Student: The target is an EF-hand domain-containing protein from Cyanobacteriota: MVTQIMVQPSSWVEAGIQIQKVRGLNLFKFTDELQTHLEMLLDKHKDNTLTEAEAAEFAGITELDRIFTLINARMIAESPVTTRDN

The starting antibody Fv, numbered sequentially along each chain, is: VH: QVQLVQSGAEVKKPGASVKVSCKASGYSLSRYAINWMRQAPGQGLEWMGWISFALSQTTYADKFQGRVTFTLDTSISTAYMELSRLRSDDTAVYYCARARGRLLSFGNGYDIWGQGTLVTVSS VL: DVVMTQSPLSLPVTLGQPASISCRSSQSLSDEDIVSFLHWYLQKPGQSPQLLIYLLFMLASGVPDRFSGSGSGTDFTLKISRVEAEDVGVYYCMQLNEYSATFGQGTKLEIK

In silico complex, binder last:
């Protein structure tokens, strides 16, 4: 029986997350592939046509976005001022 | 092309309610959260809260809890803010703003702002 | 409750000279209990606010690179390397976390 609660994090973490270097910091962003998939799910969400599996997948992607947003925030907030300007 | 257009100025008496509309164009309201702010005459900005269709989430600032309601009508791309039991110190320009980024509003700045709606509360 | 304190509140600057605006939070943005974000806005006279810098140092679209943001812990700075006439307005820092957002009081920049 296939679990329908959320997208398996390992597949999207491996294929859907990339590192972007910004002013000497390594920050995370979604790949174009994950972003495109998320936009499809958002359109279905707007139309109230998500299946149970798609709703679980959407919730999982939402949690990935939250996690990496918080990680990026900590990397940015803890960077020394003088080292970034140099 | 991407913009938020708010309803016109309003004059209200103390104790009344006001409902400000915020119509989105050039993008999907279902994909970006909307934040509400206000600015009393000659004063700074004050955050009132936010609403996200995508996250099915609404948060009100503690100061406004119980008096403010945010709603969305995605069929006409419009967000609404209703403030009840108005007082004279609610006189302000009210702004809607789009959070940058498609999911989380709490980690992003507000990249598109409405033109503002003056609400005057006087007896 | 996070309090954001800006200084100076009024900043007259000679055209072409650098300017610096300070913002201090009552709590560290990287506190173990709550992760917070810092953004800067500019409100030009008679206009709505506009996003200037997000995530501490990221320039918003269309913002010239003479603007920069920096800081850590509780102390944050917006710098303008050469002030131009179009930079006049009120600058706000904003702290944002999962539960709330707080603006500083604003710094009015004007050409003297």
């Amino acid at each position: 029986m296939v679990t329908q609660i959320m997208v398996q994090p390992s597949s999207w973490v491996e294929a859907g997350i990339q590192i972007q270097k910004v002013r000497g910091l390594n920050l995370f962003k979604f790949t174009d592939e994950l972003q495109t998939h998320l936009e499809m799910l958002l359109d279905k969400h707007k139309d109230n046509t998500l299946t149970e599996a798609e709703a679980a997948e959407f919730a999982g992607i939402t949690e990935l976005d939250r996690i990496f947003t918080l990680i990026n925030a900590r990397m940015i907030a803890e960077s020394p001022v003088t080292t970034r300007d140099n | 092309q991407v913009q938020l257009v708010q309803s016109g100025a309003e004059v209200k008496k103390p104790g009344a309610s006001v409902k400000v509309s915020c119509k989105a164009s050039g993008y999907s309201l279902s994909r970006y959260a909307i934040n509400w702010m206000r600015q009393a005459p000659g004063q700074g900005l004050e955050w009132m809260g936010w609403i996200s269709f995508a996250l099915s989430q609404t948060t009100y600032a503690d100061k406004f809890q119980g008096r403010v309601t945010f709603t969305l009508d995605t069929s006409i791309s419009t967000a609404y803010m209703e403030l009840s039991r108005l007082r004279s110190d609610d006189t302000a320009v009210y702004y809607c703003a789009r959070a940058r980024g498609r999911l989380l509003s709490f980690g992003n700045g507000y990249d598109i702002w409405g033109q503002g709606t003056l609400v005057t509360v006087s007896s | 409750d996070v309090v954001m304190t800006q200084s100076p509140l009024s900043l007259p600057v000679t055209l072409g000279q650098p300017a610096s605006i300070s913002c201090r939070s009552s709590q560290s943005l990287s506190d173990e209990d709550i992760v917070s974000f810092l953004h800067w806005y500019l409100q030009k006279p008679g206009q709505s606010p506009q996003l200037l810098i997000y995530l501490l140092f990221m320039l918003a679209s269309g913002v010239p690179d003479r603007f920069s943001g920096s800081g850590s812990g509780t102390d944050f700075t917006l710098k303008i390397s050469r002030v131009e006439a179009e930079d006049v307005g009120v600058y706000y820092c904003m702290q944002l976390n999962e539960y709330s957002a707080t603006f500083g009081q604003g710094t009015k920049l004007e050409i003297k």

Tutor: Every structure and binding outcome here is a computed prediction, and none has been measured by experiment.

Student: The first step is light-chain D31W, where the aspartate only grazes the target's Arg74. What happens?

Tutor: Predicted affinity decreases, and the model cannot place the antibody with confidence. Tryptophan may be too bulky for this part of CDR-L1. The starting design remains our baseline.

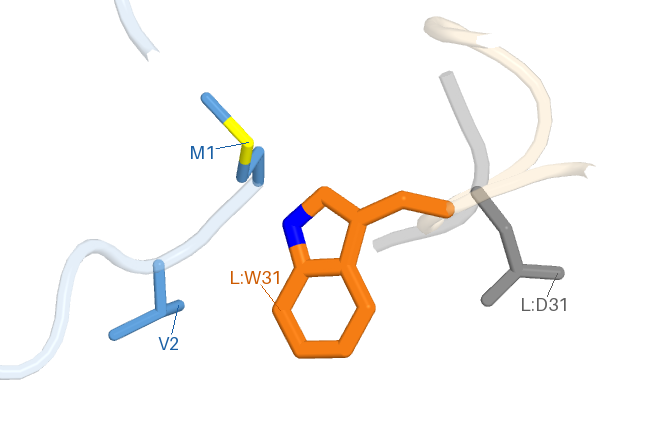
Light-chain D31W with target Met1 and Val2, showing the old side chain in gray, the new one in orange and target residues in blue. Each close-up shows one of several predicted models, with close polar atoms joined by dashes; the discussion ignores those that don't recur across predictions.

Student: Heavy-chain Leu103, in CDR-H3, rests against target Leu38 and Asp65. What does L103R do?

Tutor: It is predicted to impair binding, and no reliable pose emerges. Arginine could in principle pair with the aspartate, but the hydrophobic contact with target Leu38 probably matters more.

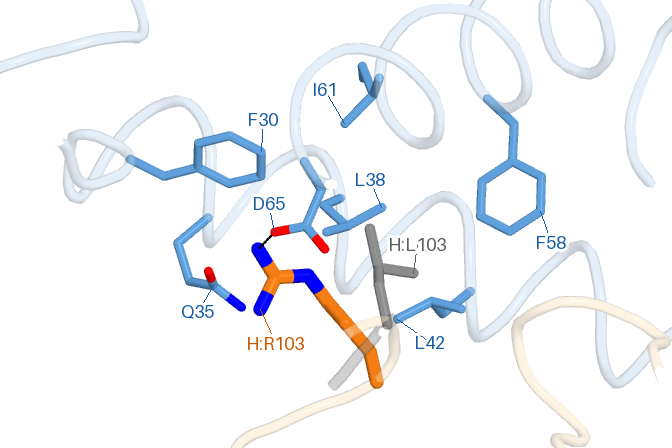
Heavy-chain L103R with target residues including Leu38, Leu42, Phe58 and Asp65.

Student: Next come heavy-chain S30N and light-chain S30T together. The heavy-chain serine touches target Lys46, while the light-chain one meets target Glu78 and has a backbone hydrogen bond with Arg74.

Tutor: That variant is less likely to bind, by the model. Its placement is uncertain. Both swaps enlarge a small polar residue, which might crowd the interface, but neither can be singled out.

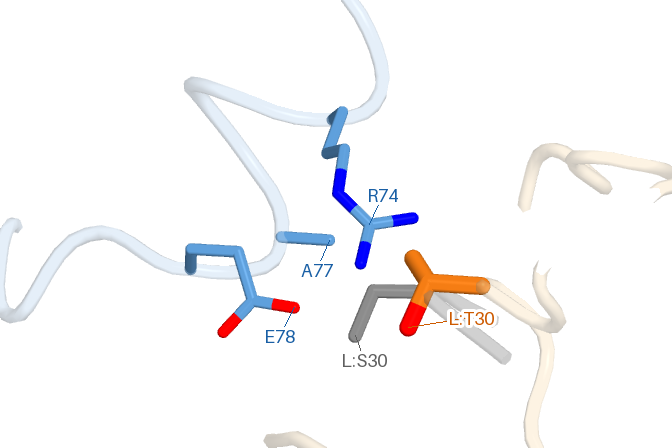
Light-chain S30T with target Arg74, Ala77 and Glu78.

Student: What about heavy-chain F53H with L103S? Phe53, in CDR-H2, lies against target His45 and Lys46, and Leu103 against target Leu38 and Asp65.

Tutor: Together they are predicted to impair binding. There is no trustworthy structure to inspect, though making two hydrophobic contact residues polar plausibly costs packing at either site or both.

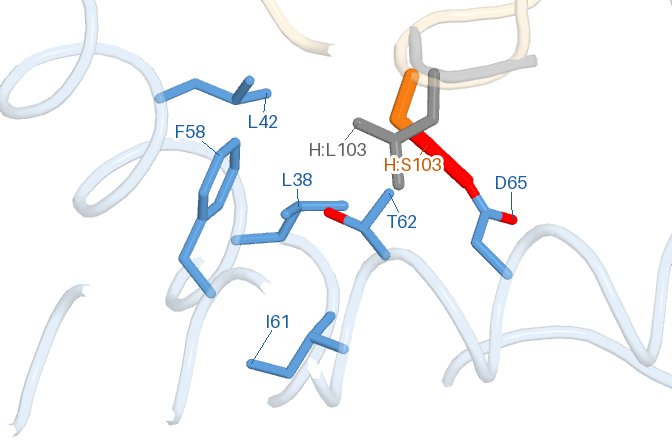
Heavy-chain L103S with target residues including Leu38, Thr62 and Asp65.

Student: Suppose only that ring beside target His45 and Lys46 changes, through heavy-chain F53T.

Tutor: Predicted affinity decreases here too, with no well-defined complex. A short, branched threonine probably cannot cover the histidine ring and the lysine's carbon chain as phenylalanine does.

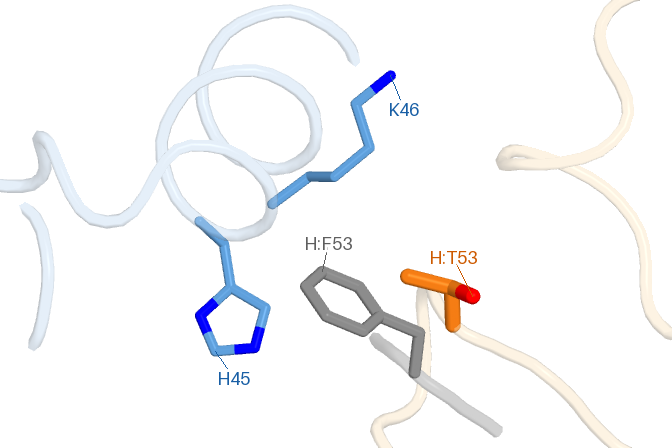
Heavy-chain F53T with target His45 and Lys46.

Student: In CDR-L2, light-chain Leu56 touches target Ile76. How does L56V fare?

Tutor: Predicted affinity is about unchanged, so the baseline keeps leucine. Valine still reaches target Ile76, suggesting that a smaller hydrophobic residue suffices. A backbone hydrogen bond to target Arg23 shifts from light-chain Phe57 to Gly69. Heavy-chain Arg31 and Arg102 pick up target Glu39 and Gln35 respectively, while heavy-chain Leu104 loses target Thr69.

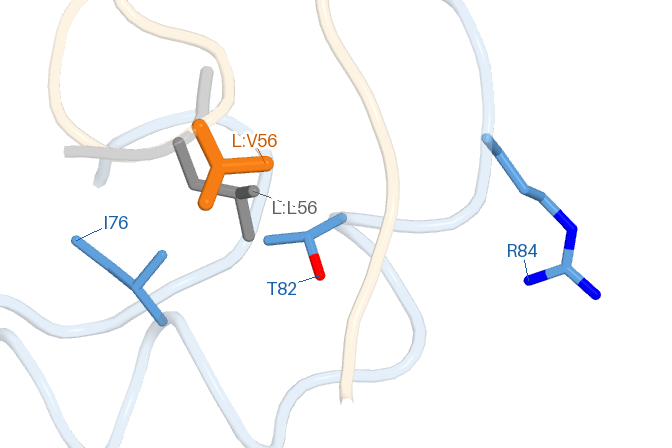
Light-chain L56V with target Ile76, Thr82 and Arg84.

Student: Heavy-chain Leu55, in CDR-H2, sits against target Thr62. What follows from L55K?

Tutor: By the model, the antibody becomes less likely to bind, and it finds no convincing position. Lysine may bring a charge into a contact that offers it no partner.

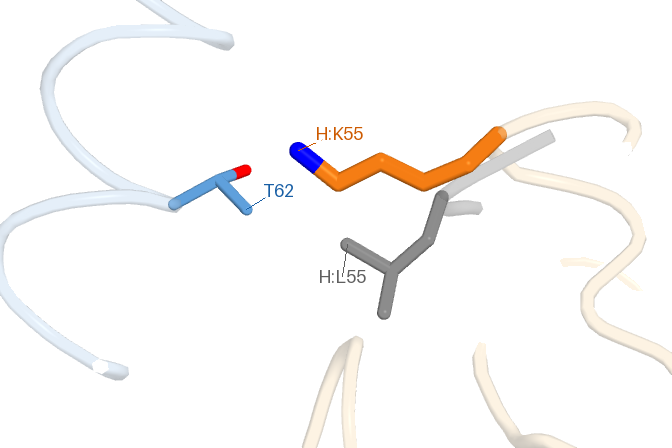
Heavy-chain L55K, overlaid on the baseline pose, with target Thr62.

Student: Now take heavy-chain F53A with R102P. Phe53 covers target His45 and Lys46, and Arg102, in CDR-H3, forms a salt bridge with target Glu39.

Tutor: The pair is predicted to impair binding, leaving the contacts unresolved. Alanine removes the ring, while proline removes the charge and constrains the loop's backbone. Either could be responsible.

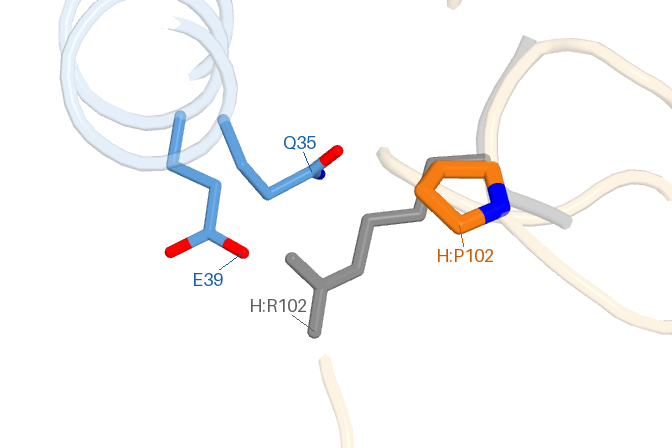
Heavy-chain R102P with target Gln35 and Glu39.

Student: And heavy-chain F53N alone, at the same contact with target His45 and Lys46?

Tutor: Predicted affinity decreases, and the pose is unreliable. Asparagine can form hydrogen bonds, but like threonine it seems a poor substitute for a broad nonpolar face.

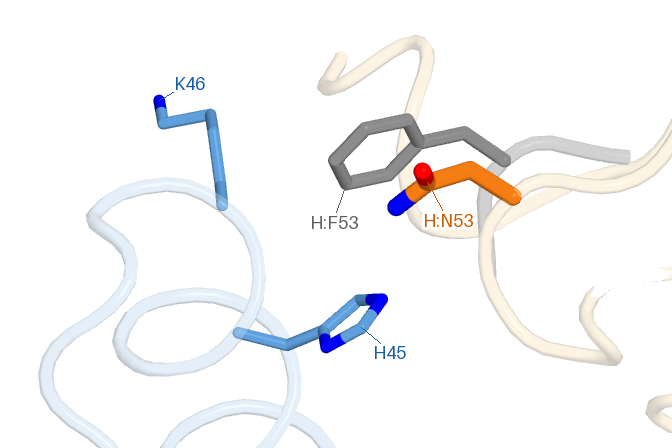
Heavy-chain F53N with target His45 and Lys46.

Student: Heavy-chain L103Y puts an aromatic ring where leucine meets target Leu38 and Asp65. What is the result?

Tutor: Tyrosine is predicted to impair binding, with no dependable arrangement of the partners. Taken with arginine, it suggests that this spot prefers a nonpolar side chain of moderate size.

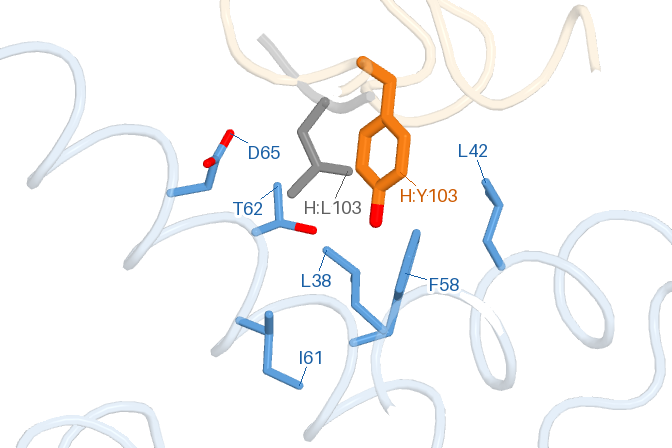
Heavy-chain L103Y with target residues including Leu38, Phe58, Ile61 and Asp65.

Student: What of heavy-chain S30T plus light-chain D31Y? The serine contacts target Lys46, and the aspartate just brushes target Arg74.

Tutor: This combination is less likely to bind, by the model, so the baseline is still the starting design. No clear pose results. The tyrosine recalls the bulky tryptophan at the same position, but the threonine could also contribute.

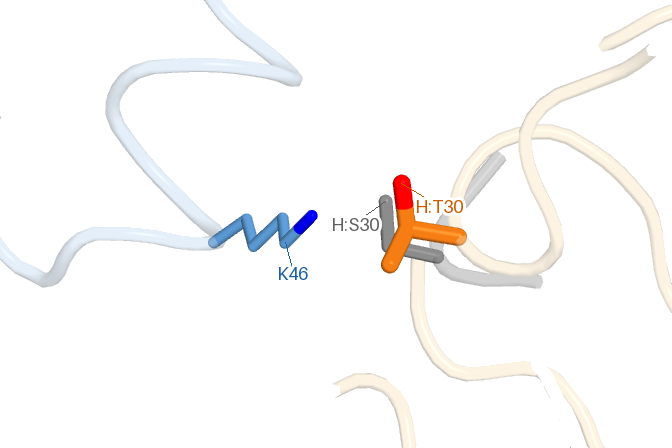
Heavy-chain S30T with target Lys46.

Student: Then comes light-chain D31S alone, again replacing the aspartate at the edge of target Arg74.

Tutor: Predicted affinity increases, and this becomes the baseline. Light-chain Ser31 makes a backbone hydrogen bond with target Arg74, and its neighbor Ser30 gains hydrogen bonds to target Arg74 and Glu78. Heavy-chain Arg31 also reaches target Glu39. Tryptophan and tyrosine remove the negative charge too, so serine's small size probably matters, perhaps letting the loop settle against the helix.

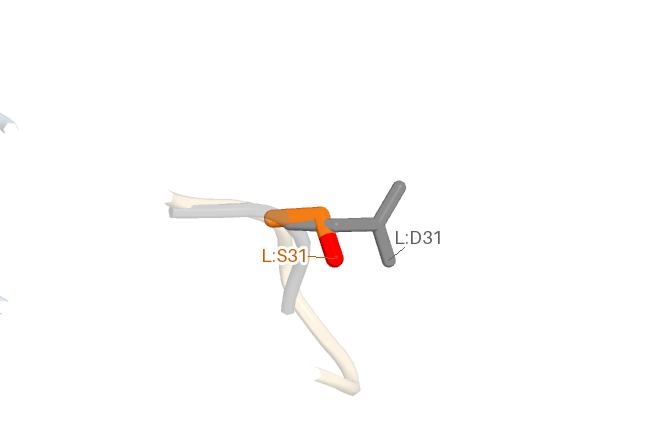
Light-chain D31S, with no target residue near enough to be drawn.

Student: From that baseline, what do heavy-chain F53A and light-chain F57I do? The first ring lies on target His45 and Lys46, with a backbone hydrogen bond to His45. The second, in CDR-L2, touches target Arg23, Leu25, Ile76 and Val81.

Tutor: Predicted affinity decreases sharply, and the model settles on no credible complex. Losing aromatic packing at two separate patches is a likely cause, although the share of each swap is unknown.

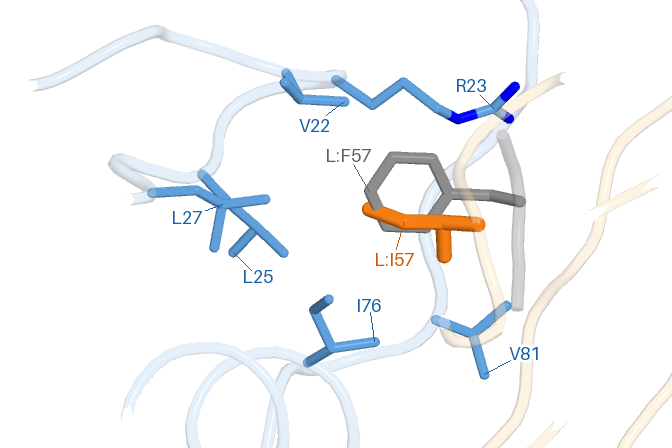
Light-chain F57I with target residues including Arg23, Leu25, Ile76 and Val81.

Student: Light-chain Leu56 now contacts both Ile76 and Val81 of the target. How about L56R?

Tutor: The variant is far less likely to bind, by the model, and its contacts cannot be assigned. Since valine is tolerated here, the likely trouble is a long, charged side chain against a hydrophobic patch.

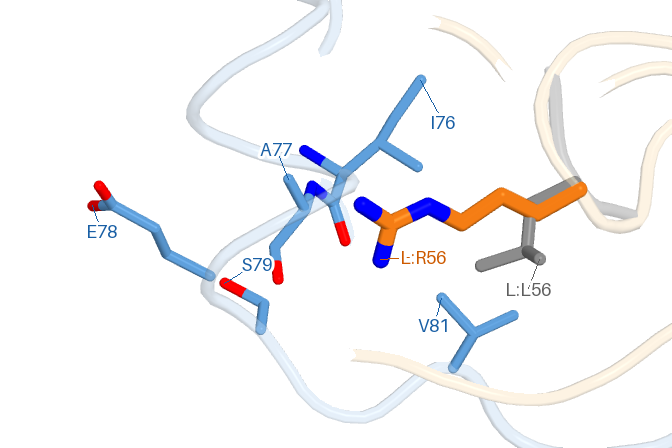
Light-chain L56R, overlaid on the baseline pose, with target residues including Ile76 and Val81.

Student: Light-chain Phe37, in CDR-L1, leans on target Thr69 and Ala73. What does F37V bring?

Tutor: It is predicted to improve binding, and it joins light-chain D31S in the baseline. Valine keeps target Ala73 and gives up Thr69, while light-chain Leu29 gains a contact with target Ala77. The smaller side chain may let the loop fit more closely along the helix.

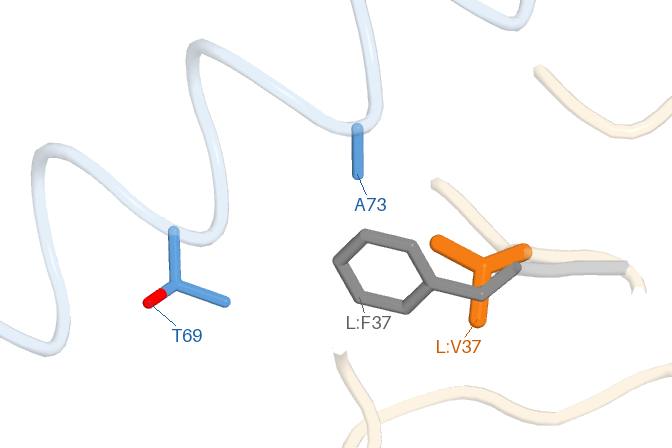
Light-chain F37V with target Thr69 and Ala73.

Student: The next step pairs heavy-chain R102L and F106G in CDR-H3. In this baseline Arg102 only skims target Gln35 and Asp65, while Phe106 presses on target Thr69 and Leu70.

Tutor: There is a large decrease in predicted affinity. Heavy-chain Leu102 reaches target Leu38 and Asp65, but the glycine holds no stable contact. Heavy-chain Leu103 loses target Leu38, light-chain Leu29 loses target Ala77, and the salt bridge of heavy-chain Arg31 moves from target Asp43 to Glu39. Lost ring packing and a looser loop could explain it, as could the new leucine displacing its neighbor.

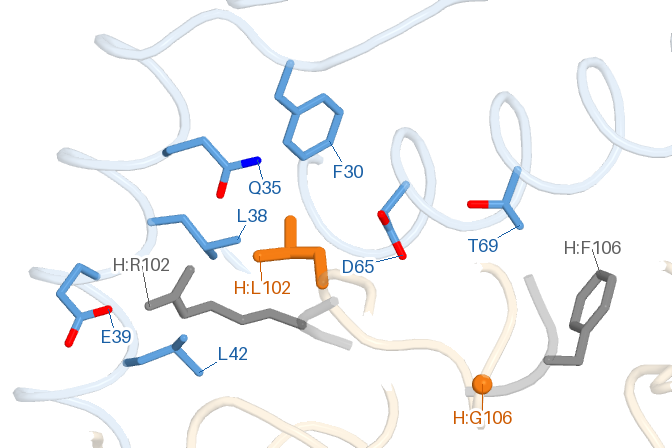
Heavy-chain R102L and F106G with target residues including Gln35, Leu38, Asp65 and Thr69.

Student: What about heavy-chain F106Y with light-chain L29T? The phenylalanine meets target Thr69 and Leu70, and the leucine meets target Ala77.

Tutor: These swaps are predicted to impair binding, so the baseline stands. The tyrosine keeps target Thr69 but loses Leu70, and the threonine scarcely reaches target Ala77. Light-chain Ser30 also loses its hydrogen bonds to target Arg74 and Glu78, and its packing against the latter. Both swaps add a hydroxyl at a nonpolar contact, and either may be unwelcome.

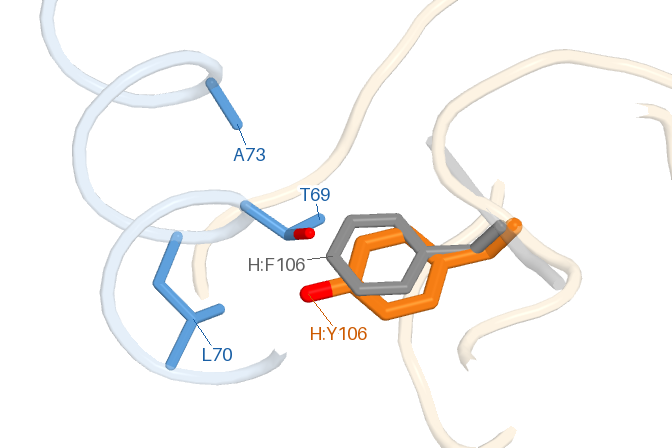
Heavy-chain F106Y with target Thr69, Leu70 and Ala73.

Student: Consider heavy-chain R31K with L104Y. Arg31, in CDR-H1, touches target Leu42 and forms a salt bridge with Asp43. Leu104, in CDR-H3, lies against target Arg66 and Thr69.

Tutor: By the model, this design is more likely to bind, and both swaps enter the baseline. Heavy-chain Lys31 bridges to both Glu39 and Asp43 of the target while keeping Leu42. Heavy-chain Tyr104 packs against target Asp65 and Arg66, with a backbone hydrogen bond to Asp65, but leaves Thr69. Heavy-chain Arg102 also gains target Leu42. Better charge pairing and the tyrosine's broader surface may each help, but their effects cannot be separated.

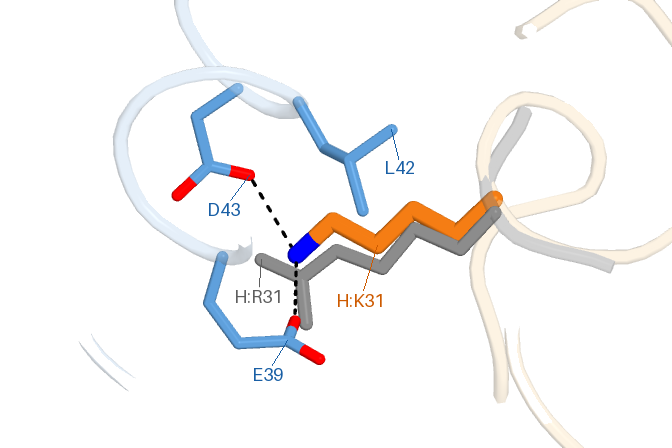
Heavy-chain R31K with target Glu39, Leu42 and Asp43.

Student: Which design comes out best overall?

Tutor: The one carrying light-chain D31S and F37V with heavy-chain R31K and L104Y. Its predicted affinity increases greatly over the start, and its interface is modelled with confidence. Its sequence is: VH: QVQLVQSGAEVKKPGASVKVSCKASGYSLSKYAINWMRQAPGQGLEWMGWISFALSQTTYADKFQGRVTFTLDTSISTAYMELSRLRSDDTAVYYCARARGRLYSFGNGYDIWGQGTLVTVSS VL: DVVMTQSPLSLPVTLGQPASISCRSSQSLSSEDIVSVLHWYLQKPGQSPQLLIYLLFMLASGVPDRFSGSGSGTDFTLKISRVEAEDVGVYYCMQLNEYSATFGQGTKLEIK

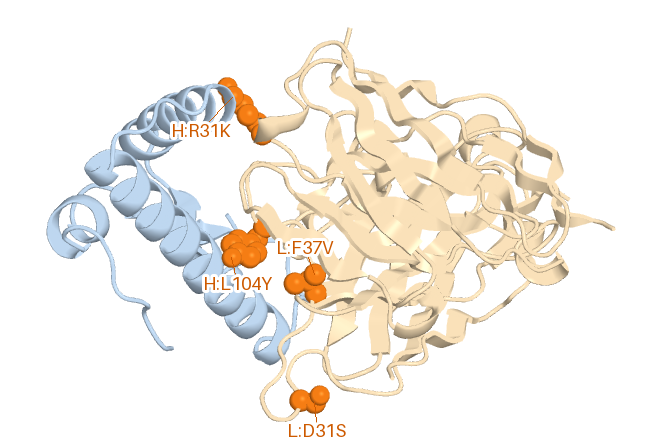
The whole final complex, with the target pale blue, the binder pale orange and the side chains that differ from the start as orange spheres.

Student: So what does this target want from a binder?

Tutor: The predictions favor hydrophobic packing along its helices. On the heavy-chain side, that means aromatic Phe53 against target His45 and Lys46, aliphatic Leu55 and Leu103 against target Thr62 and Leu38, and probably Phe106 against target Thr69 and Leu70. The target patch around Ile76 and Val81 suits a nonpolar residue at light-chain position 56, with Phe57 beside it.

Around that packing, they favor complementary charges: heavy-chain Lys31 and Arg102 face the target's acidic Glu39 and Asp43 patch, and light-chain Glu98 pairs with target Arg66, which heavy-chain Tyr104 also touches. Near target Ala73 and Arg74 they favor smaller residues, with serine at light-chain position 31 and valine at 37.

They argue against bulk at light-chain position 31, positive charges in place of the interface leucines, tyrosine at heavy-chain position 103, and small or polar replacements for heavy-chain Phe53. The preferences at heavy-chain positions 31, 102, 104 and 106 and light-chain position 57 are less certain, because each rests on paired swaps.